Stepwise redesign of a nanobody interface on sorbitol dehydrogenase

The target is sorbitol dehydrogenase, an enzyme that oxidizes sorbitol to fructose; the chain used here may be only one domain of it.

Target sequence: MAKDNLTAILYGINDIRLEQTPIEEPDTNEVLIEMSCVGICGSDVHYLERGRIGDFILREPMIIGHEAAGVVAKLGKNVKHLKVGDRVAIEPGVPCRYCSFCKDGRYNLCKDMVFCATPPVHGNLRRYYKHAADFCFK

The site combines strand residues (Ile9, Tyr11, Arg17, Glu19 and Gln20) with loop residues (Thr21, Pro22, Glu24, the run from Arg59 to Ile63, the run from Pro120 to His122, and Arg126). It is a mixed surface: nonpolar patches around Ile9, Pro22, Pro61, Ile63, Pro120 and Val121 lie among charged residues, notably Glu60.

The binder is a nanobody of 113 residues, numbered sequentially along the chain rather than by an antibody scheme.

Starting binder sequence: EVQLVESGGGVVQPGGSLRLSCVASRITVSTNDMAWYRQTPGNQRDWLATIWSFGLLVYADSVKGRFTVSRDNAKNTVYLQMNSLRPEDTALYYCRDRNNDYWGQGTLVTVSS

A model of the two together, with the target as the first chain:
């Protein structure tokens, strides 16, 4: 049976399509998560209805979804604090870890934040999703 | 300095084919979402096709079945194969690195009899 990674892709205003995408392999400090739930947020509705939030403009198809939880399916080589089968909540924003905001514990202010489902970054409304292990929480 | 250089544009008859190339420097095409757009005078740039970093190909409905995006990682190059060209495909064609928001200068395609 071909691997199932049914994915919600926003192609444009009012145009969400369900398509299969490849299941990505987690890198050494990442985990692969089998998604259990993905919440719908006002920002998802804004992208669907308006194609943008401020300066974040949807110019190309993007996988949506960011508020999510699931079960660890696969570990990257260096991941020690999680195990396959752990239930985790996903922090959708991954900071650079080395700027002054990150070093001060204020990573939510990182200017190099990579945030799920914020153009150009793909989200997690798919069956399998890889994420930074240090931003998945039991 | 990052550069995206498109080539392969020209004049072609309706029903004809062209292959566009986008050679990248200082970025790696295989680790970025690489896209093709086109623009006609007085209009915004239209998205046509993207090859996602993990290899998935996505197309605008207007070109699906006629255009194919691909890449050659050894040459750090992205291609747009355009078949069954129509007069409405006449435009300036741009390559884009989606992740870093870099654009090429464009290559002109004219489809006319």
């Amino acid at each position: 049976m071909a691997k199932d990674n049914l994915t919600a892709i926003l192609y444009g205003i009012n145009d969400i399509r369900l398509e299969q995408t490849p299941i990505e392999e987690p890198d050494t400090n990442e985990v692969l998560i089998e998604m259990s739930c993905v919440g719908i947020c006002g920002s998802d509705v804004h992208y669907l209805e308006r194609g943008r939030i401020g300066d974040f403009i949807l110019r190309e198809p993007m996988i949506i979804g960011h508020e999510a939880a699931g079960v660890v399916a696969k570990l990257g080589k260096n991941v020690k604090h999680l195990k396959v089968g752990d239930r985790v909540a996903i922090e959708p924003g991954v900071p650079c870890r080395y700027c002054s905001f990150c070093k001060d514990g204020r990573y939510n202010l990182c200017k190099d934040m990579v945030f799920c489902a914020t153009p150009p970054v793909h989200g997690n409304l798919r069956r399998y999703y890889k994420h930074a292990a240090d931003f998945c929480f039991k | 300095e990052v550069q995206l250089v498109e080539s392969g544009g020209g004049v072609v008859q309706p029903g004809g084919s062209l292959r566009l190339s986008c050679v990248a420097s200082r970025i790696t095409v295989s680790t970025n979402d690489m896209a093709w757009y086109r623009q006609t005078p007085g209009n915004q740039r239209d998205w046509l096709a993207t090859i996602w970093s993990f290899g998935l190909l996505v197309y605008a409905d207007s070109v699906k079945g006629r255009f194919t995006v691909s890449r050659d990682n050894a040459k750090n190059t992205v291609y747009l194969q355009m078949n069954s060209l129509r007069p409405e495909d006449t435009a300036l064609y741009y390559c884009r690195d989606r992740n870093n928001d870099y654009w090429g200068q464009g290559t002109l395609v004219t489809v006319s009899s």

In the starting model, CDR2 covers much of the nonpolar surface. Binder Trp52 lies against target Ile9, Pro61, Ile63 and His122, while Phe54 and Leu56 meet Pro22. In CDR3, Arg96 forms a salt bridge with target Glu60, and Arg98 bonds to the backbone of Pro61 and to His122. Binder Asp33 also hydrogen-bonds to His122, and framework Asp61 pairs with target Arg17.

All structures and binding effects below are computed, by modelling each interface and assessing the model; none is measured. Each design is compared with the parent, the best design up to that point.

1. The A35G/N99M/N100L variant's predicted grip on the target is tighter than before, and all three replacements carry forward. In the parent, CDR1 Ala35 only grazes target Glu60, and CDR3 Asn99 has marginal contact with Pro120. Met99 now rests against Pro120 and Val121, whereas Gly35 and Leu100 have no steady target contact. Arg98 loses its hydrogen bond to His122. A plausible reason for the gain is that nonpolar Met99 suits this nonpolar patch better than polar Asn, though the three replacements are not separated.

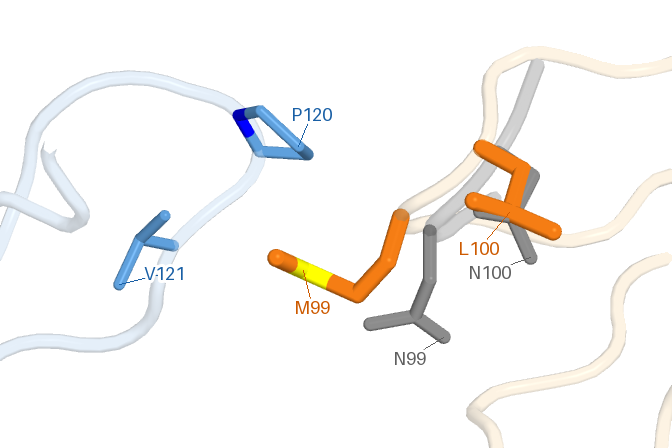
Close-up of N99M and N100L with target residues Pro120 and Val121; the old side chains are gray, the new ones orange and the target's residues blue. The close-ups each come from a single predicted structure, whose polar contacts are dashed; the text follows the consensus of the predictions, so the two can differ.

2. Introduced into the binder, F54L/R96K/R98V gives a predicted affinity that is severely compromised, and the parent stands. Its CDR2 Phe54 lies against target Thr21, Pro22 and Glu24. In CDR3, Arg96 sits near the like-charged Arg59, while Arg98 forms a salt bridge with Glu60 and hydrogen bonds to the backbone of Pro61 and Pro120. The variant's interface is not modelled reliably, so its new contacts are unknown. One likely contributor is Val98, which has no charge to pair with Glu60.

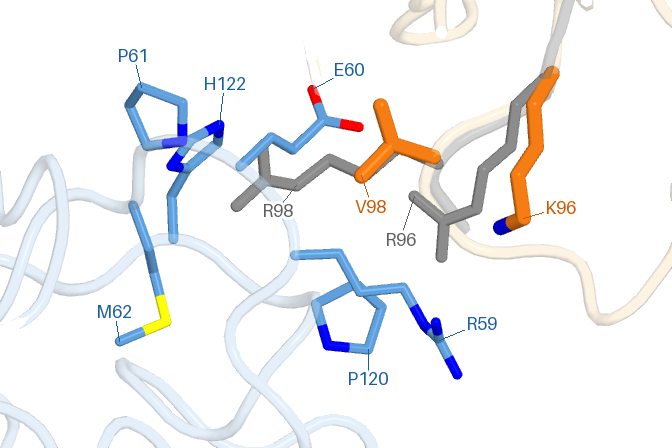
Close-up of R98V and R96K, laid onto the earlier design's pose, with target residues Arg59, Glu60, Pro61, Met62, Pro120 and His122.

3. The thing to know about F54M/Y59G is that it is predicted to strengthen the interaction with the target; both replacements join the parent. In CDR2, Phe54 contacts target Thr21, Pro22 and Glu24, and Met54 keeps the last two. Position 59 has only slight contact with Tyr11, as Tyr or as Gly. Val58 gains contact with Pro61, while Arg98 no longer lies against Glu60. Met54 preserves a nonpolar side chain beside Pro22, which may explain why the change is tolerated, but the contacts do not clearly account for the improvement.

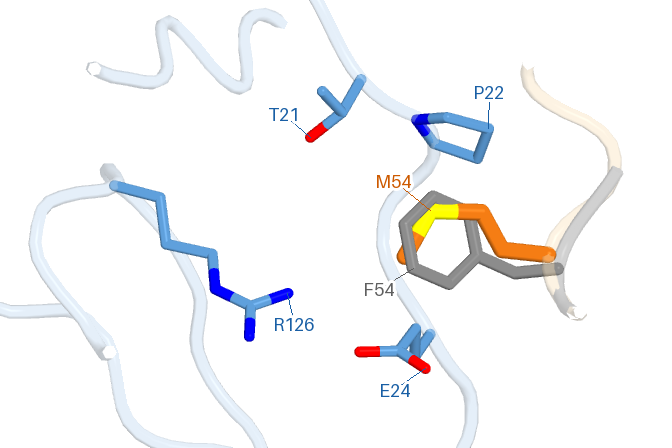
Close-up of F54M with target residues Thr21, Pro22, Glu24 and Arg126.

4. With R96Q/R98N, the binder is predicted to bind the target far less tightly, so neither replacement is kept. Both positions are in CDR3, and in the parent both arginines form salt bridges with target Glu60. Arg98 also hydrogen-bonds to the backbone of Pro61 and Pro120. The model gives no dependable view of the variant's contacts. Gln and Asn are polar but uncharged, so the probable cost is the loss of charge pairing with Glu60; the pair does not show which position matters more.

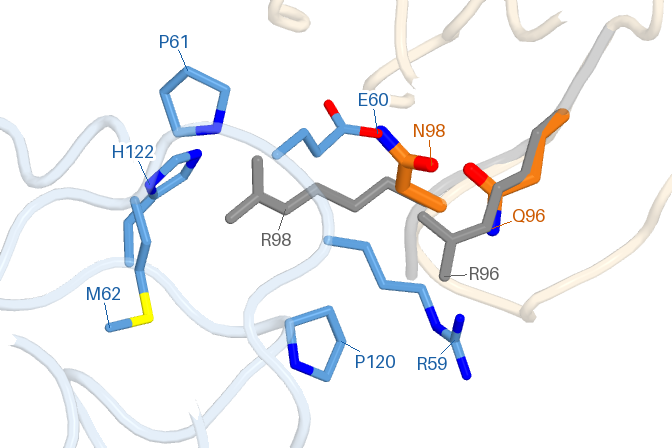
Close-up of R98N and R96Q, laid onto the earlier design's pose, with target residues Arg59, Glu60, Pro61, Met62, Pro120 and His122.

5. For W52Q/S53H/M54Y, predicted binding deteriorates sharply relative to the parent, which is retained. All three positions are in CDR2. Trp52 lies against target Ile9, Pro61, Ile63 and His122, Ser53 has slight contact with Glu24, and Met54 meets Pro22 and Glu24. What replaces these contacts is uncertain, because the variant's interface is not confidently placed. The likeliest liability is polar Gln52 in place of a large aromatic side chain on a mostly nonpolar patch, but the other two replacements may contribute.

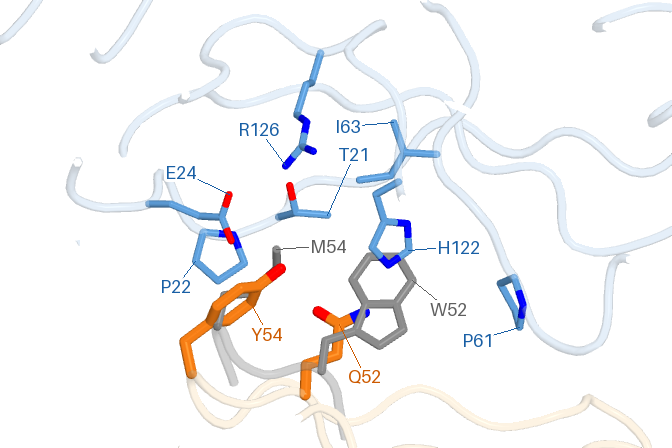
Close-up of M54Y and W52Q with target residues Thr21, Pro22, Glu24, Pro61, Ile63, His122 and Arg126.

6. Taken together, S53G/L56I appears strongly to disfavor binding in the prediction, and the parent is unchanged. In CDR2, Ser53 has slight contact with target Glu24, which Gly53 does not steadily keep. Leu56 rests against Thr21, and Ile56 reaches both Thr21 and Pro22. Elsewhere, Arg98 gains contact with Glu60, while Met99 loses Val121. These modest, mixed shifts do not explain so large a predicted loss.

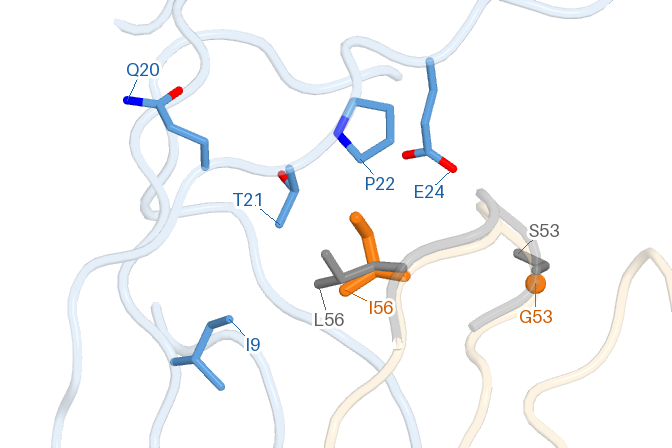
Close-up of L56I and S53G with target residues Ile9, Gln20, Thr21, Pro22 and Glu24.

7. The W52H/L56H/R98I variant's predicted grip on the target is much looser than before, and none of its replacements is adopted. The parent uses CDR2 Trp52 against target Ile9, Pro61, Ile63 and His122, and Leu56 against Thr21. Its CDR3 Arg98 holds Glu60 by a salt bridge and the backbone of Pro61 and Pro120 by hydrogen bonds. The variant's own contacts cannot be read with confidence. Uncharged Ile98 cannot keep the salt bridge, a probable part of the loss, although the two histidines may also weaken the fit.

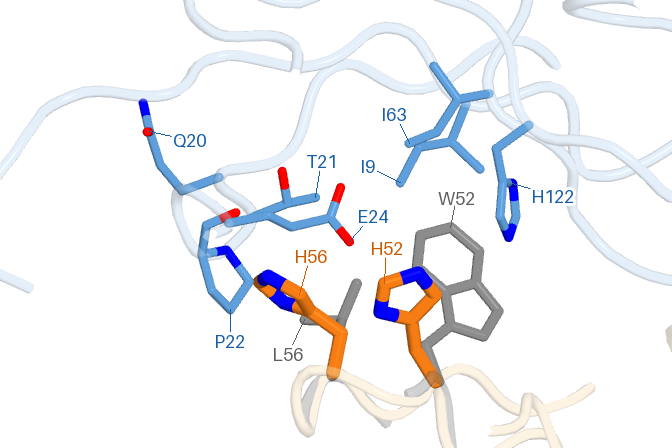
Close-up of W52H and L56H, laid onto the earlier design's pose, with target residues Ile9, Gln20, Thr21, Pro22, Ile63 and His122.

8. Introduced into the binder, L56S/R96H/M99F gives a predicted affinity that is greatly reduced, leaving the parent in place. CDR2 Leu56 lies against target Thr21, while Ser56 only skims Thr21 and Pro22. In CDR3, a hydrogen bond from His96 to Glu60 replaces Arg96's salt bridge, and Phe99 has only slight contact with Pro120, where Met99 covers Pro120 and Val121. Binder Asp101 gains a salt bridge with Arg59, evidently without compensating. Reduced nonpolar contact at positions 56 and 99 is a reasonable explanation, with the shares unresolved.

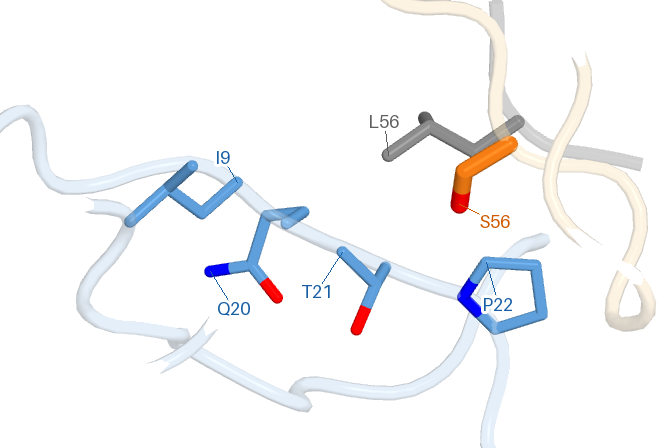
Close-up of L56S with target residues Ile9, Gln20, Thr21 and Pro22.

9. The thing to know about W52F/M99D/L100Y is that it is predicted to weaken the interaction with the target greatly; the parent remains. CDR2 Phe52 keeps Trp52's contacts with target Pro61 and His122 but loses Ile9 and Ile63. In CDR3, Met99 rests against Pro120 and Val121, whereas Asp99 barely reaches Pro120. Position 100 has no steady target contact before or after. A charged Asp is a poor match for the nonpolar Pro120 and Val121, which may drive much of the loss.

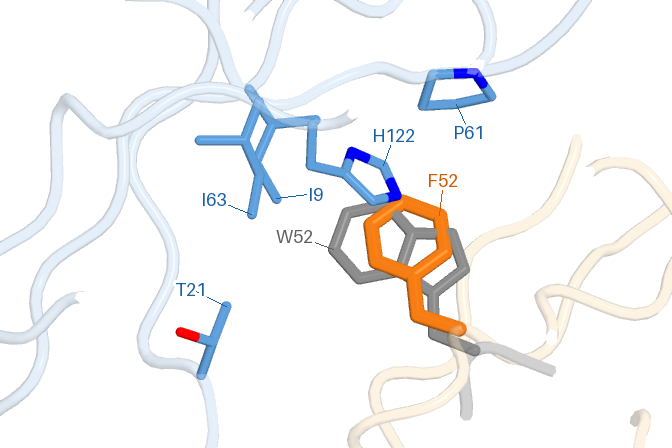
Close-up of W52F with target residues Ile9, Thr21, Pro61, Ile63 and His122.

10. With W52F/R96K, the binder is predicted to bind the target about as tightly as the parent, and the replacements are not carried forward. CDR2 Phe52 retains contact with target His122 but not with Ile9, Pro61 or Ile63. CDR3 Lys96 has no steady contact, so Arg96's salt bridge with Glu60 is absent. Met54 gains Thr21 and Val58 gains Tyr11, which may offset these losses. The result also suggests that W52F alone does not account for the large loss in design 9.

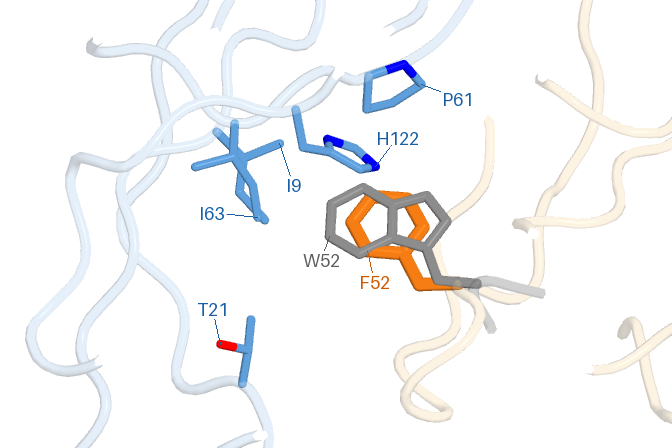
Close-up of W52F with target residues Ile9, Thr21, Pro61, Ile63 and His122.

11. For W52N/L56N, predicted binding falls steeply relative to the parent, and both CDR2 positions revert. Trp52 spans target Ile9, Pro61, Ile63 and His122, and Leu56 lies against Thr21. The variant's arrangement is too uncertain to show what Asn does at either position. Both replacements exchange a nonpolar side chain for a small polar one, and poorer burial of the nonpolar surface is the likely reason.

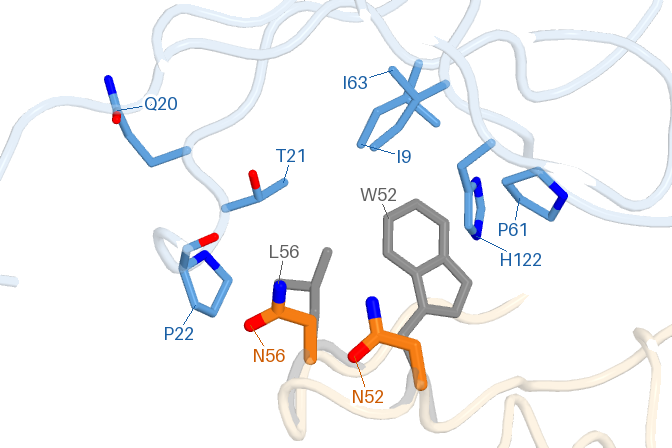
Close-up of W52N and L56N, laid onto the earlier design's pose, with target residues Ile9, Gln20, Thr21, Pro22, Pro61, Ile63 and His122.

12. Taken as a pair, R96Y/M99A appears to disfavor binding, by a plain predicted margin, and is not retained. In CDR3, Arg96 pairs with target Glu60 but sits near Arg59; Tyr96 instead hydrogen-bonds to Arg59. Met99's contacts with Pro120 and Val121 vanish with Ala99. Arg98 gains hydrogen bonds to His122 and to the backbone of Glu60, but loses the one to the backbone of Pro120. The small Ala side chain probably leaves the Pro120 and Val121 patch uncovered, though Tyr96 may share in the loss.

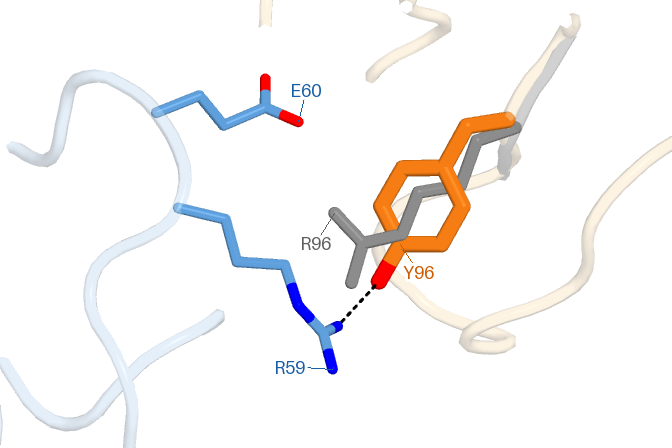
Close-up of R96Y with target residues Arg59 and Glu60.

13. The N32R/T50F/L56M variant's predicted grip on the target is tighter than before, and the three replacements enter the parent. CDR1 position 32 has no steady target contact as Asn or Arg. In CDR2, Thr50 touches and hydrogen-bonds to target Glu60; Phe50 keeps the touch without the bond. Leu56 meets Thr21, and Met56 adds Glu19. Trp47 and Val58 both gain Tyr11, while Arg96 loses its salt bridge with Glu60. The broader contact around Tyr11 and Glu19 may outweigh the lost polar links, but no single replacement can be credited.

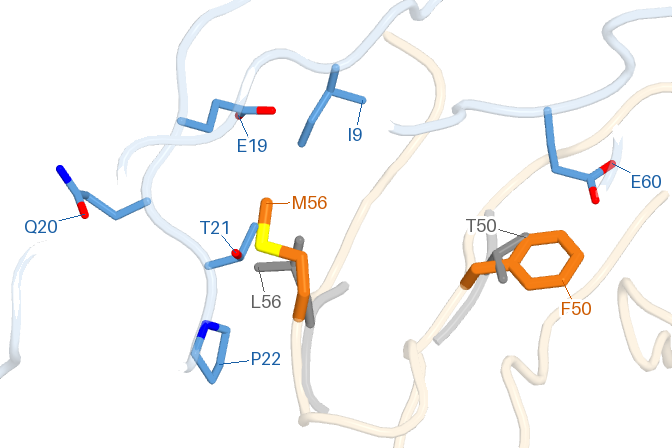
Close-up of L56M and T50F with target residues Ile9, Glu19, Gln20, Thr21, Pro22 and Glu60.

14. Introduced into the binder, W52Q/M56L/V58L gives a predicted affinity that is badly compromised, so the parent is kept. All three changes are in CDR2. Gln52 has only slight contact with target His122, far less than Trp52's reach over Ile9, Pro61, Ile63 and His122. Leu56 meets Thr21 and Pro22 instead of Glu19 and Thr21, and Leu58 weakens Val58's contacts with Tyr11 and Pro61. Asp33's hydrogen bond to His122 and Arg98's salt bridge with Glu60 also disappear. Polar Gln52 plausibly contributes by giving up nonpolar contact.

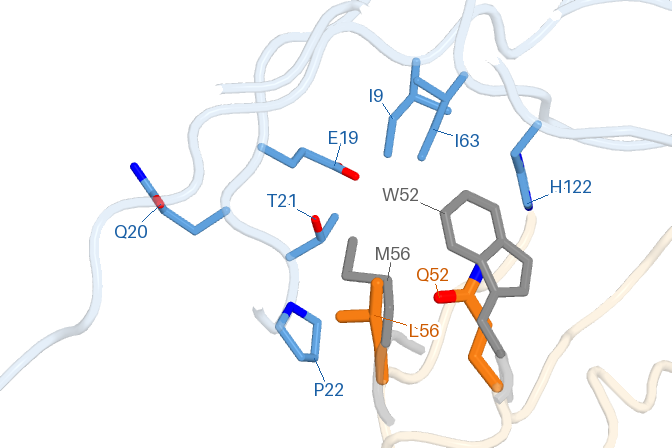
Close-up of M56L and W52Q with target residues Ile9, Glu19, Gln20, Thr21, Pro22, Ile63 and His122.

15. The thing to know about D33L/V58Y is that it is predicted to weaken the interaction with the target severely; the parent persists. CDR1 Asp33 hydrogen-bonds to target His122, and CDR2 Val58 lies against Tyr11 and Pro61. No trustworthy interface is available for the variant. Leu33 has no polar side-chain group to replace Asp's hydrogen bond, a likely cost, while the effect of the much larger Tyr58 is not isolated.

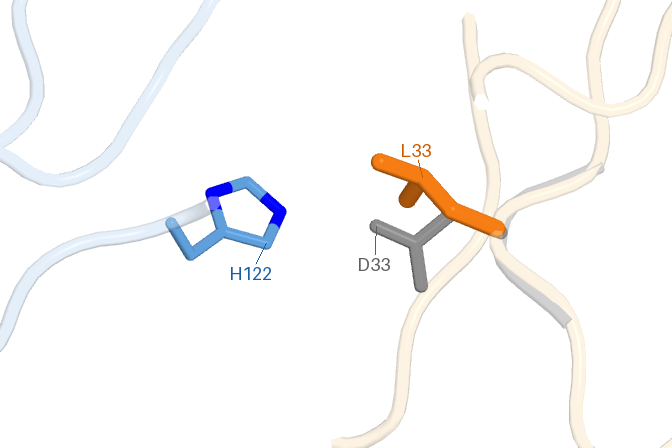
Close-up of D33L, laid onto the earlier design's pose, with target residue His122.

16. With F50H/S53R/M99W, the binder is predicted to bind the target far less tightly, and the parent is again retained. CDR2 Phe50 lies against target Glu60, Ser53 has slight contact with Glu24, and CDR3 Met99 covers Pro120 and Val121. The variant's contacts remain unresolved. The much bulkier Trp99 may not fit where Met99 does, but the three replacements cannot be told apart.

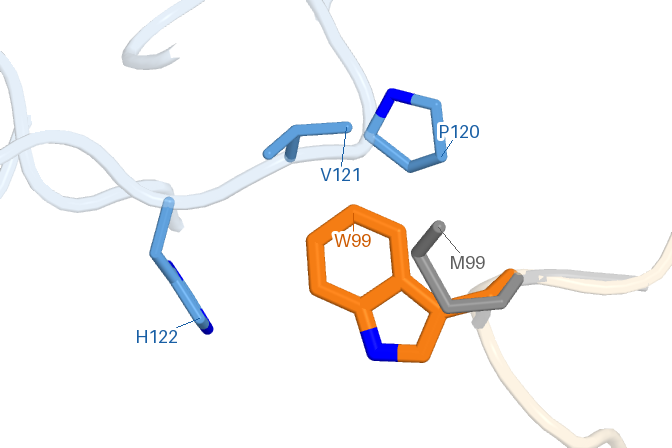
Close-up of M99W, laid onto the earlier design's pose, with target residues Pro120, Val121 and His122.

17. For F50Y/M54I/G59L, predicted binding deteriorates relative to the parent, and the replacements are dropped. All lie in CDR2. Tyr50 still rests against target Glu60, and Ile54 still meets Pro22 and Glu24. Leu59 loses Gly59's slight contact with Tyr11. Arg96 comes near the like-charged Arg59, a possible small penalty, while Arg98 gains His122. The main contacts are largely preserved, so they do not clearly explain the loss.

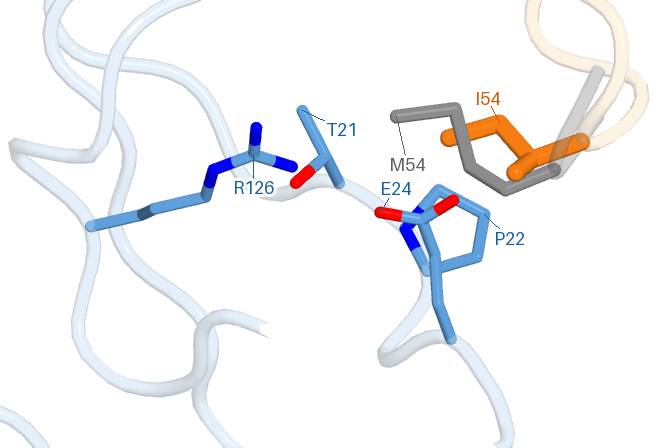
Close-up of M54I with target residues Thr21, Pro22, Glu24 and Arg126.

The best design overall is the one from paragraph 13. It combines N32R, A35G, T50F, F54M, L56M, Y59G, N99M and N100L, and its predicted improvement over the starting binder is large.

Final binder sequence: EVQLVESGGGVVQPGGSLRLSCVASRITVSTRDMGWYRQTPGNQRDWLAFIWSMGMLVGADSVKGRFTVSRDNAKNTVYLQMNSLRPEDTALYYCRDRMLDYWGQGTLVTVSS

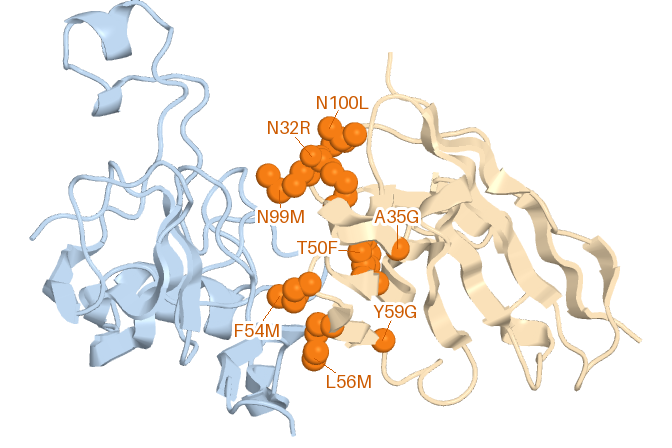
The whole final complex, with the target pale blue, the binder pale orange and the side chains that differ from the start shown as orange spheres.

What this target wants from a binder

The predictions favor a nonpolar CDR2 surface flanked by a few well-placed charges. Position 52 calls for a large aromatic side chain against Ile9, Pro61, Ile63 and His122: Trp is retained, Phe is tolerated alongside R96K, and every design with Gln, His or Asn there fares far worse. Met is favored at positions 54 and 56, near Pro22 and Thr21, although it arrives with other changes each time. Phe50 and Val58 also belong to the favored surface, and the alternatives tried there appear only in losing combinations.

In CDR3, Met99 suits Pro120 and Val121; designs with Ala, Asp, Phe or Trp there all lose, always alongside other changes. Arg98 is best kept for Glu60 and the neighboring backbone, since all three designs that replace it with an uncharged residue fare far worse. Arg96 seems less critical: its salt bridge is absent from the best design, and Lys is tolerated with W52F. Asp33 and Asp61 are worth preserving for their links to His122 and Arg17, though only Asp33 is tested, and not alone.

The main things to avoid are polar replacements at position 52, a charge at position 99 and loss of the charge at position 98. Similar contacts do not guarantee similar predicted binding, as S53G/L56I shows, so single replacements would be needed to settle the individual contributions.